# Substitutions in an antibody Fv modelled against a DUF3006 protein

The target was a DUF3006 domain-containing protein from Halobacteria: MSDGTYTATVDRIEEGIAVCLLESEGEVIDERRLDAGELPDDCGEGTVLEIELRNDEVVALTPDRGESERRRERAQSRFDRLSRRPDEER

The starting antibody Fv was: VH: EVKLLESGPGLVAPSESLSITCTISGFSLTSRSVSWIRQPPGKGLEWLGVIGRFGKPSFNSLFKSRLSITRDNSKSQVFLEMDSLQTDDTAMYYCAKQSDSEIFDYWGQGTSVTVSS VL: EIVMTQSPKFMSTSIGDRVNITCKATQNIEKFVTWYQQKPGQSPQALIFLASTRFTGVPARFTGSGSGTDFTLTINNVKSEDLADYFCLQSYNIQRTFGSGTKLEIK

This is the structural model for those sequences.
């Protein structure tokens, strides 16, 4: 991976290991496995990070709480539309 | 150039505590994890624990009650403390840099610790 | 705890031979195995990671294979400098565990 800063999503945390998916232009382009203790506080599954790479290694992790909240809001809106009760769809 | 160097007491009496210092250079403790691994004489390797870039430690569950891992970023040092040593804690103690592949890519030379009366 | 059962414990071989060292995990650990070499009086050095990918500078005569529970380190055309202890490591979960080691001696 080229040096630079990437948007990443914490896809899952299992048995103390976090899998982060690196994104570019809405596409997953790479994956990094980190010890869960490597994540900033309050960065659980579904949260967004900015990850800095240097020489193909993660050198910094920064929470992107704004983007995390925006994605949470979009997901909730989609869920509400799909799960709407029949009397709400009239 | 990445380097790690362990410094410890050499000899420790049974039931006493162990303190080992790992001094690092060539990378920042705020960007890489450091693990502790030990090797009893003539035996295999045991992972003891790790301290991550935000200063949060994780421990081997078999040793968790006896271990503390801390750091001082300004001195580029990581500290291992182990309580209630017994003779079977005699080992070579290593610190190692952890890569994103969750492997130990750079190791110190180790420091020998003997637990004996 | 994931146990890595490594065999053989001890092997004596001749220069030019092919050597296989195996590790077996007590559960599926995918490809998250690293092989280490520890020469006498030295710290371990990584050879192979992700079961089959060589570290930079590692000779091509070292190869790794396997996935799931069964993993093999193969040393082709053994050389005198390959006298060492060899260890596998699982990093599938936070509770990292090493195999018990294989001592390779050269006749």
């Amino acid at each position: 991976m080229s040096d630079g800063t990437y948007t990443a999503t914490v896809d899952r945390i299992e048995e103390g290991i976090a899998v982060c998916l690196l994104e570019s232009e809405g596409e997953v382009i790479d994956e990094r496995r980190l010890d869960a203790g490597e994540l900033p506080d309050d960065c659980g599954e579904g949260t967004v990070l900015e990850i800095e790479l240097r020489n193909d290694e993660v050198v910094a992790l920064t929470p992107d709480r704004g983007e995390s909240e925006r994605r949470r809001e979009r997901a909730q809106s989609r869920f509400d539309r799909l799960s709407r009760r029949p009397d709400e769809e009239r | 150039e990445v380097k790690l160097l362990e410094s410890g007491p050499g000899l420790v009496a049974p039931s006493e505590s162990l303190s080992i210092t790992c001094t690092i250079s060539g990378f920042s403790l705020t960007s890489r994890s450091v693990s502790w691994i030990r090797q009893p004489p003539g035996k295999g390797l045991e992972w003891l624990g790790v301290i991550g870039r935000f200063g949060k430690p994780s421990f081997n569950s078999l040793f968790k009650s006896r271990l503390s891992i801390t750091r001082d970023n300004s001195k580029s040092q990581v500290f291992l403390e182990m309580d209630s040593l017994q003779t079977d804690d005699t080992a070579m103690y290593y610190c190692a840099k952890q890569s994103d592949s969750e492997i130990f890519d750079y190791w110190g030379q180790g420091t020998s610790v003997t637990v004996s009366s | 705890e994931i146990v890595m059962t490594q065999s053989p414990k001890f092997m004596s071989t001749s220069i030019g031979d092919r050597v296989n060292i195996t590790c077996k995990a007590t559960q599926n650990i995918e490809k998250f195995v690293t092989w280490y070499q520890q020469k006498p009086g030295q710290s371990p050095q990584a050879l192979i990671f992700l079961a089959s990918t060589r570290f930079t500078g590692v000779p091509a005569r070292f190869t790794g294979s396997g996935s799931g529970t069964d993993f093999t380190l193969t040393i082709n055309n053994v050389k005198s400098e390959d006298l060492a202890d060899y260890f596998c490591l699982q990093s599938y979960n936070i509770q990292r565990t090493f195999g018990s080691g294989t001592k390779l001696e050269i006749k």

The site was an acidic patch of the target spanning Glu15 to Ile17, Arg33 to Asp41 and Asn55 to Leu61. VL met the region around target Glu15, Arg33 and Asp35, while VH reached from Arg33 across to Glu38 and the strand carrying Glu57.

All structures and effects on binding described here were predicted by computer, not measured in a laboratory. Residues are numbered sequentially along each chain, and antibody residues are marked VH or VL. Each mutant was built from, and compared with, the best design so far, called the working design.

1. VL I94W enlarged a CDR-L3 isoleucine that lay against target Gly16 and Asp35 and shared a backbone hydrogen bond with Glu15. The mutant ranked far lower. It could not be placed reliably on the target, perhaps because an indole was too bulky for the space isoleucine filled.

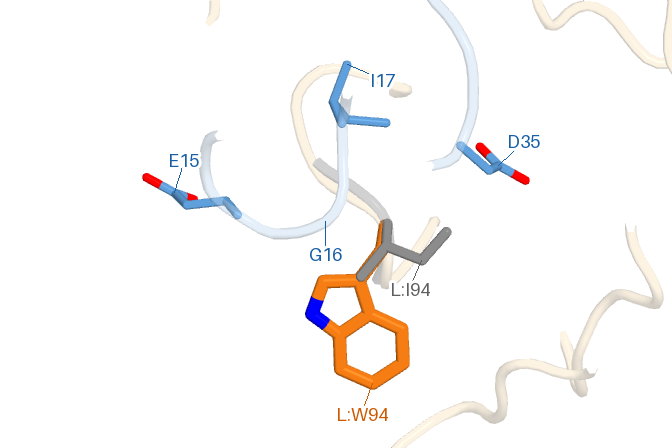
VL I94W laid onto the earlier pose near target Glu15, Gly16, Ile17 and Asp35, with the old side chain gray, the new one orange and target residues blue. In every panel, a dashed line is a polar contact in that particular model; the discussion ignores those that don't recur across predictions.

2. VL S91W altered a CDR-L3 serine whose backbone hydrogen-bonded to target Arg33. The modelled interface deteriorated sharply, and the binding orientation became uncertain. Since the original contact used the main chain, the large ring may have acted indirectly by distorting the loop.

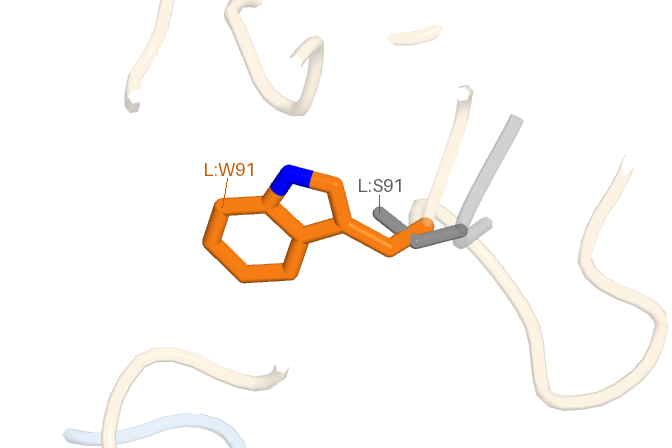
VL S91W, with no target residue near enough to be drawn.

3. VL R96K kept the positive charge of a CDR-L3 residue that formed a salt bridge with target Asp35. This substitution was expected to hurt greatly. No dependable pose emerged, suggesting that charge alone was insufficient and that arginine's reach or forked hydrogen-bonding group mattered.

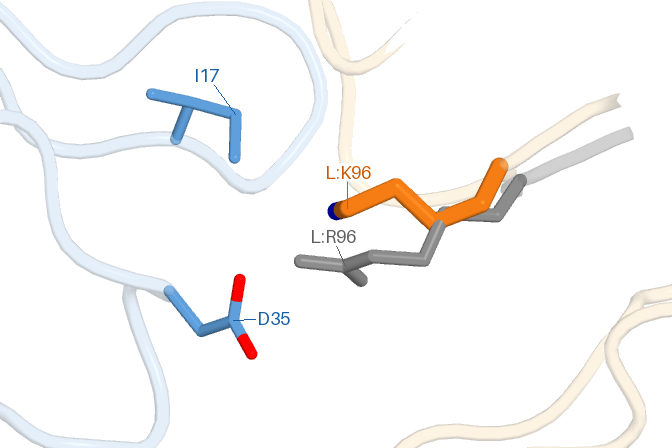
VL R96K beside target Ile17 and Asp35.

4. VL F32W expanded the CDR-L1 ring resting against target Arg33. The mutant ranked lower, and its position on the target was unclear. Tryptophan normally pairs well with arginine, so the difficulty may have been fitting the larger ring.

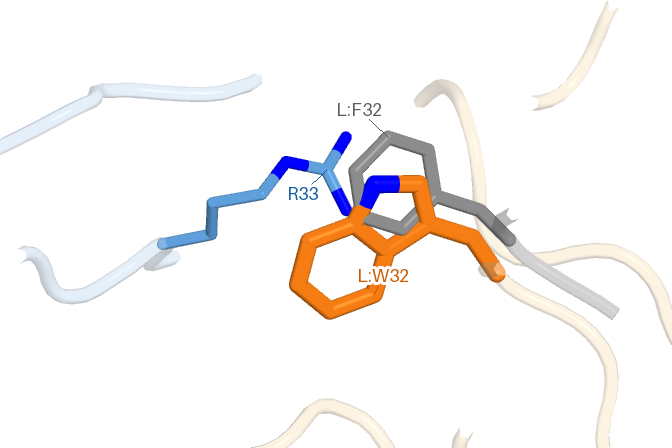
VL F32W beside target Arg33.

5. VL I94G removed the side chain that touched target Gly16 and Asp35. The modelled interface deteriorated severely, leaving no trustworthy pose. Glycine probably gave up packing and loosened the backbone that bonded to Glu15. Together with the tryptophan result, this pointed to a need for a medium-sized side chain.

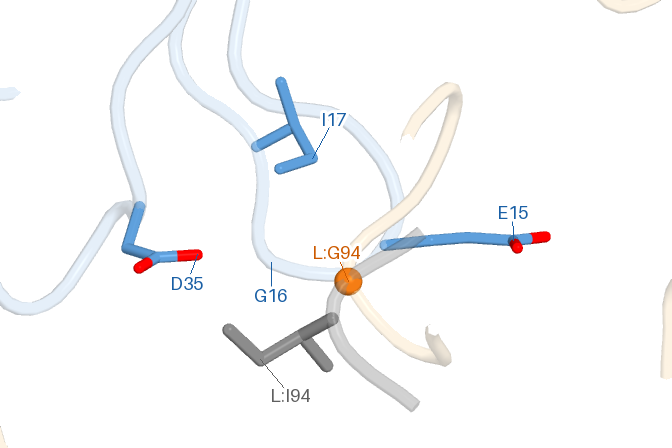
VL I94G near target Glu15, Gly16, Ile17 and Asp35.

6. VL S91Y put tyrosine at the position whose backbone bonded to target Arg33. It ranked far below the working design, which was still the starting Fv. As with tryptophan, the complex was poorly defined, consistent with there being little room for an aromatic ring.

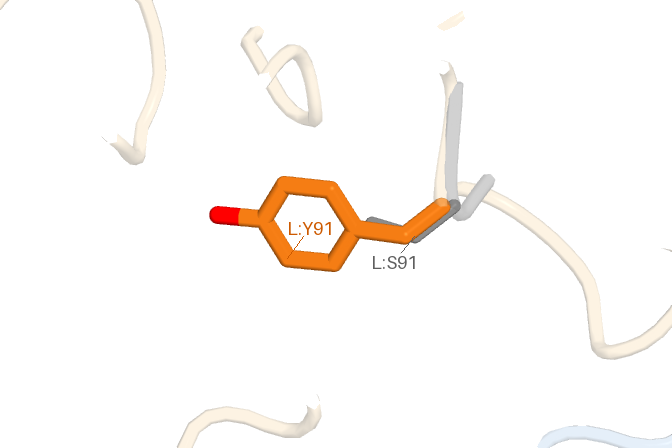
VL S91Y laid onto the earlier pose, with no target residue near enough to be drawn.

7. VH S99Y replaced a CDR-H3 serine that had no consistent contact with the target. The modelled interface improved, and this mutant became the working design. The tyrosine lay against target Glu57, VH Ser101 gained contacts with Arg33 and Leu34, and VH Arg32 reached Val59. In exchange, VH Arg32 and VH Asp100 lost their hydrogen bonds to the target Val58 backbone, and VH Asp100 no longer leaned on Glu57. The longer side chain probably added contact surface and reseated the loop.

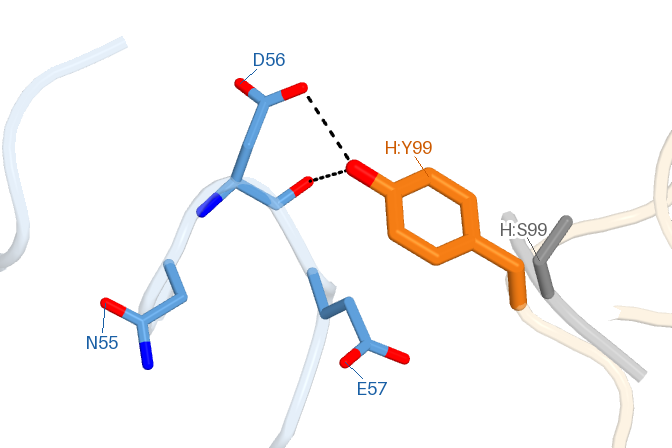
VH S99Y near target Asn55, Asp56 and Glu57.

8. VH S33A removed a CDR-H1 hydroxyl that hydrogen-bonded to target Glu38. The substitution was expected to help and was carried forward. Alanine only grazed Glu38, but VH Arg53 gained packing and a backbone hydrogen bond with that glutamate. Giving up one bond may have let a neighbour engage the same residue more fully.

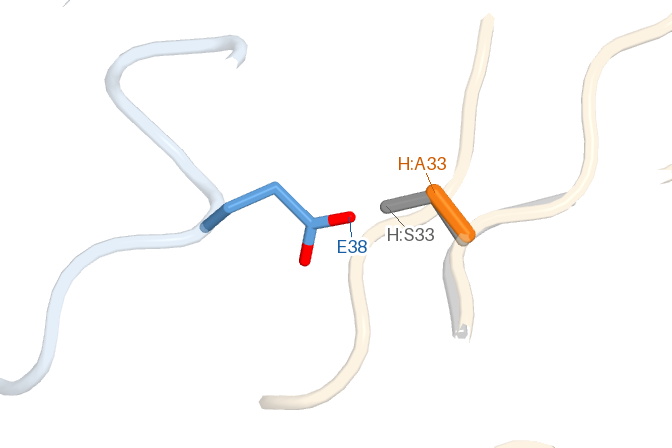
VH S33A beside target Glu38.

9. VH D105F removed a CDR-H3 negative charge close to target Glu57. The mutant ranked lower. Phenylalanine found no lasting target contact, although VH Arg32 regained its bond to the Val58 backbone and VH Asp100 touched Leu34. These contacts did not explain the decline; the aspartate may have supported the base of the loop.

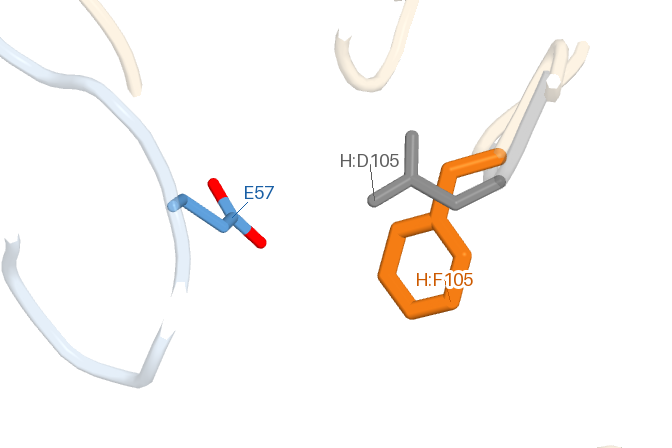
VH D105F near target Glu57.

10. VL Y92H exchanged the ring of a CDR-L3 residue whose backbone bonded to target Arg33. The ranking was essentially unchanged, and tyrosine was retained. Histidine made the same bond, which plausibly depended little on the side chain.

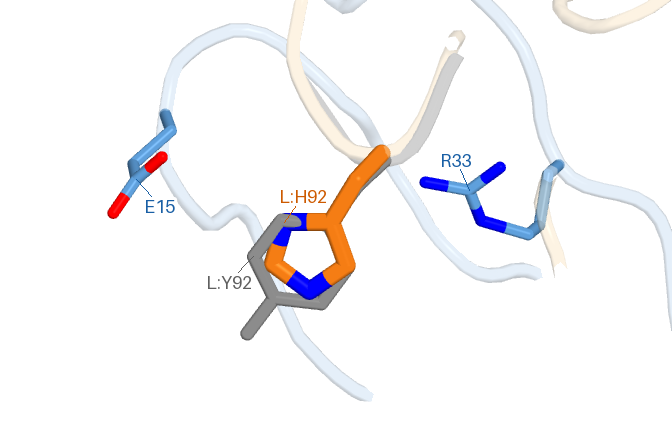
VL Y92H near target Glu15 and Arg33.

11. VH S31W enlarged a CDR-H1 serine that just brushed target Val58 and Val59. The modelled interface deteriorated markedly. Tryptophan touched those valines no more firmly, the Fv shifted, and VH Arg53 lost its hydrogen bond to the Val58 backbone. The added bulk seemed to disturb an existing contact without supplying a replacement.

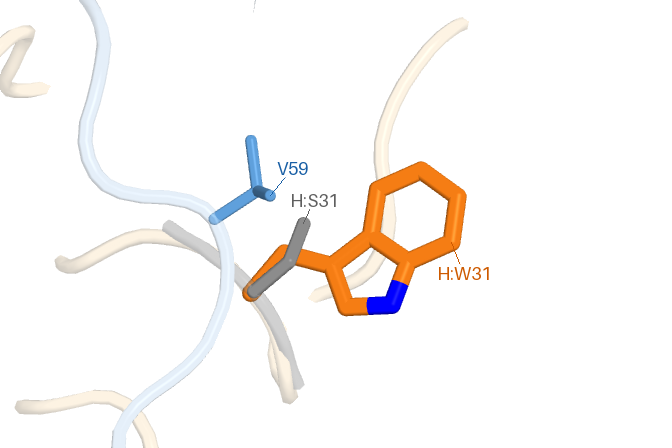
VH S31W beside target Val59.

12. VH R53K changed a CDR-H2 arginine that formed a salt bridge and a backbone hydrogen bond with target Glu38, bonded to the Val58 backbone, and lay against Glu38 and Leu61. Lysine was expected to hurt. The Fv adopted another pose, with the lysine contacting target Asp11 and forming a salt bridge with Glu45. A single amine probably could not hold Glu38 and Val58 together as the guanidinium group had.

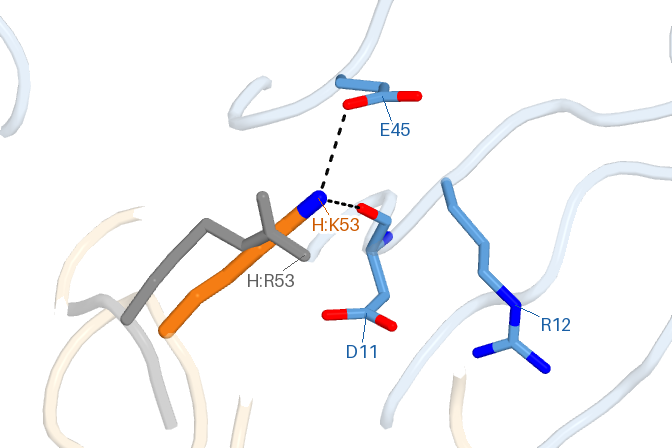
VH R53K, with the old binder laid onto the new pose, near target Asp11, Arg12 and Glu45.

13. VH F54I replaced the CDR-H2 ring that covered target Glu38, Leu39 and Pro40. This mutant ranked much lower, and no convincing pose was found. Isoleucine is also hydrophobic, but likely lacked the broad, flat face that suited this surface.

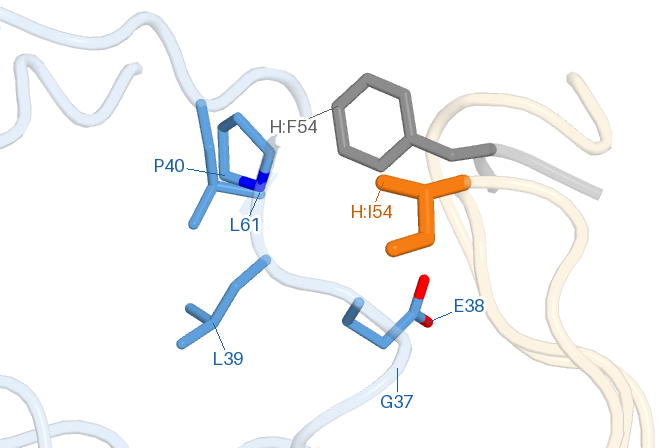
VH F54I laid onto the earlier pose near target Gly37, Glu38, Leu39, Pro40 and Leu61.

14. VH Y99R replaced the tyrosine that by now hydrogen-bonded to the side chain and backbone of target Asp56 while lying against Glu57. The mutant ranked higher and became the working design. Arginine kept the Glu57 contact without the Asp56 bonds, and VH Ser101 gained hydrogen bonds to the Leu34 backbone and to both the backbone and side chain of Asp35. Like tyrosine, arginine offered length, and its charge probably suited the acidic surroundings, though it formed no salt bridge.

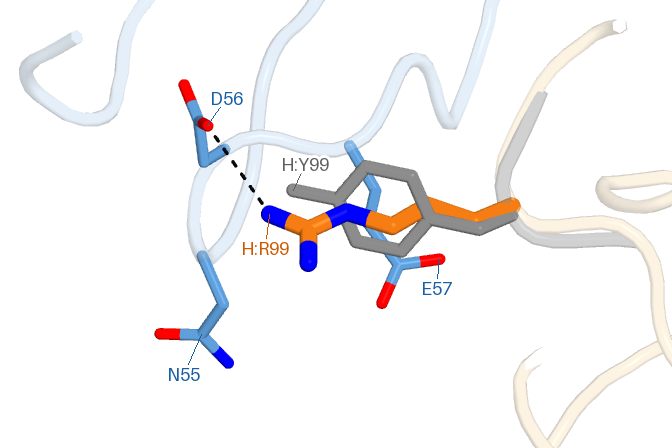
VH Y99R near target Asn55, Asp56 and Glu57.

15. VH R53G removed the side chain linking target Glu38, Val58 and Leu61. The modelled interface deteriorated steeply. The Fv again took a different pose, with the glycine backbone bonding to target Asp11. Both replacements at this position thus suggested that arginine anchored the original orientation.

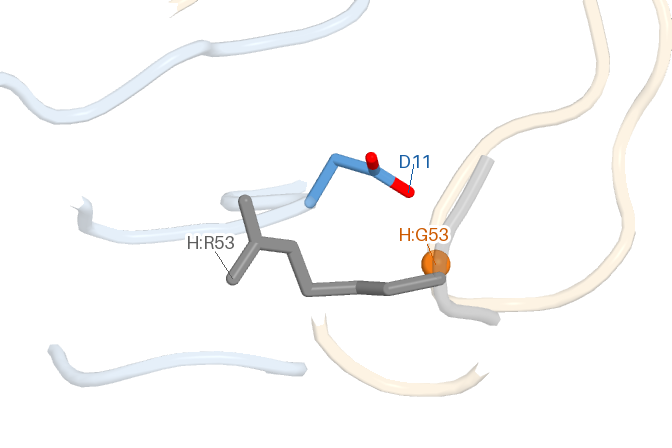
VH R53G, with the old binder laid onto the new pose, near target Asp11.

The best design overall carried VH S33A and VH S99R, the latter reached by way of tyrosine: VH: EVKLLESGPGLVAPSESLSITCTISGFSLTSRAVSWIRQPPGKGLEWLGVIGRFGKPSFNSLFKSRLSITRDNSKSQVFLEMDSLQTDDTAMYYCAKQRDSEIFDYWGQGTSVTVSS VL: EIVMTQSPKFMSTSIGDRVNITCKATQNIEKFVTWYQQKPGQSPQALIFLASTRFTGVPARFTGSGSGTDFTLTINNVKSEDLADYFCLQSYNIQRTFGSGTKLEIK

It ranked far above the starting Fv, and its interface was predicted with confidence. Two unchanged residues also formed salt bridges in this model, VH Lys56 with target Asp41 and VH Lys97 with target Glu57.

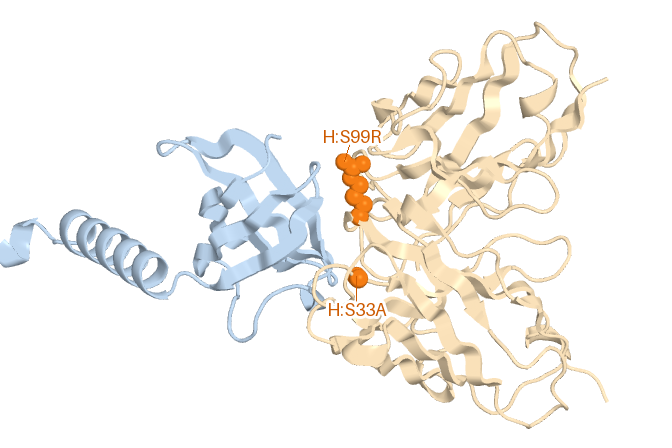
The whole final complex, with the target pale blue, the binder pale orange and side chains that differ from the start shown as orange spheres.

For this target, the predictions favored positive side chains facing its acidic residues. Arginine was preferred to lysine at VH 53, against target Glu38 and Val58, and at VL 96, against Asp35. A long side chain was favored at VH 99 beside target Glu57, with arginine the best of those tried. Close-fitting shapes were favored too: phenylalanine at VH 54 over target Glu38 to Pro40, phenylalanine at VL 32 against Arg33, and isoleucine at VL 94 by Gly16. VH Ser101 bonded along target Arg33 to Asp35, though it was never varied.

Alanine was preferred to serine at VH 33, and VL 92 accepted either tyrosine or histidine. The predictions argued against large rings at VH 31, VL 91 and VL 94, against glycine at VH 53 and VL 94, and against trading VH Asp105 for phenylalanine, even though it sat near a like charge.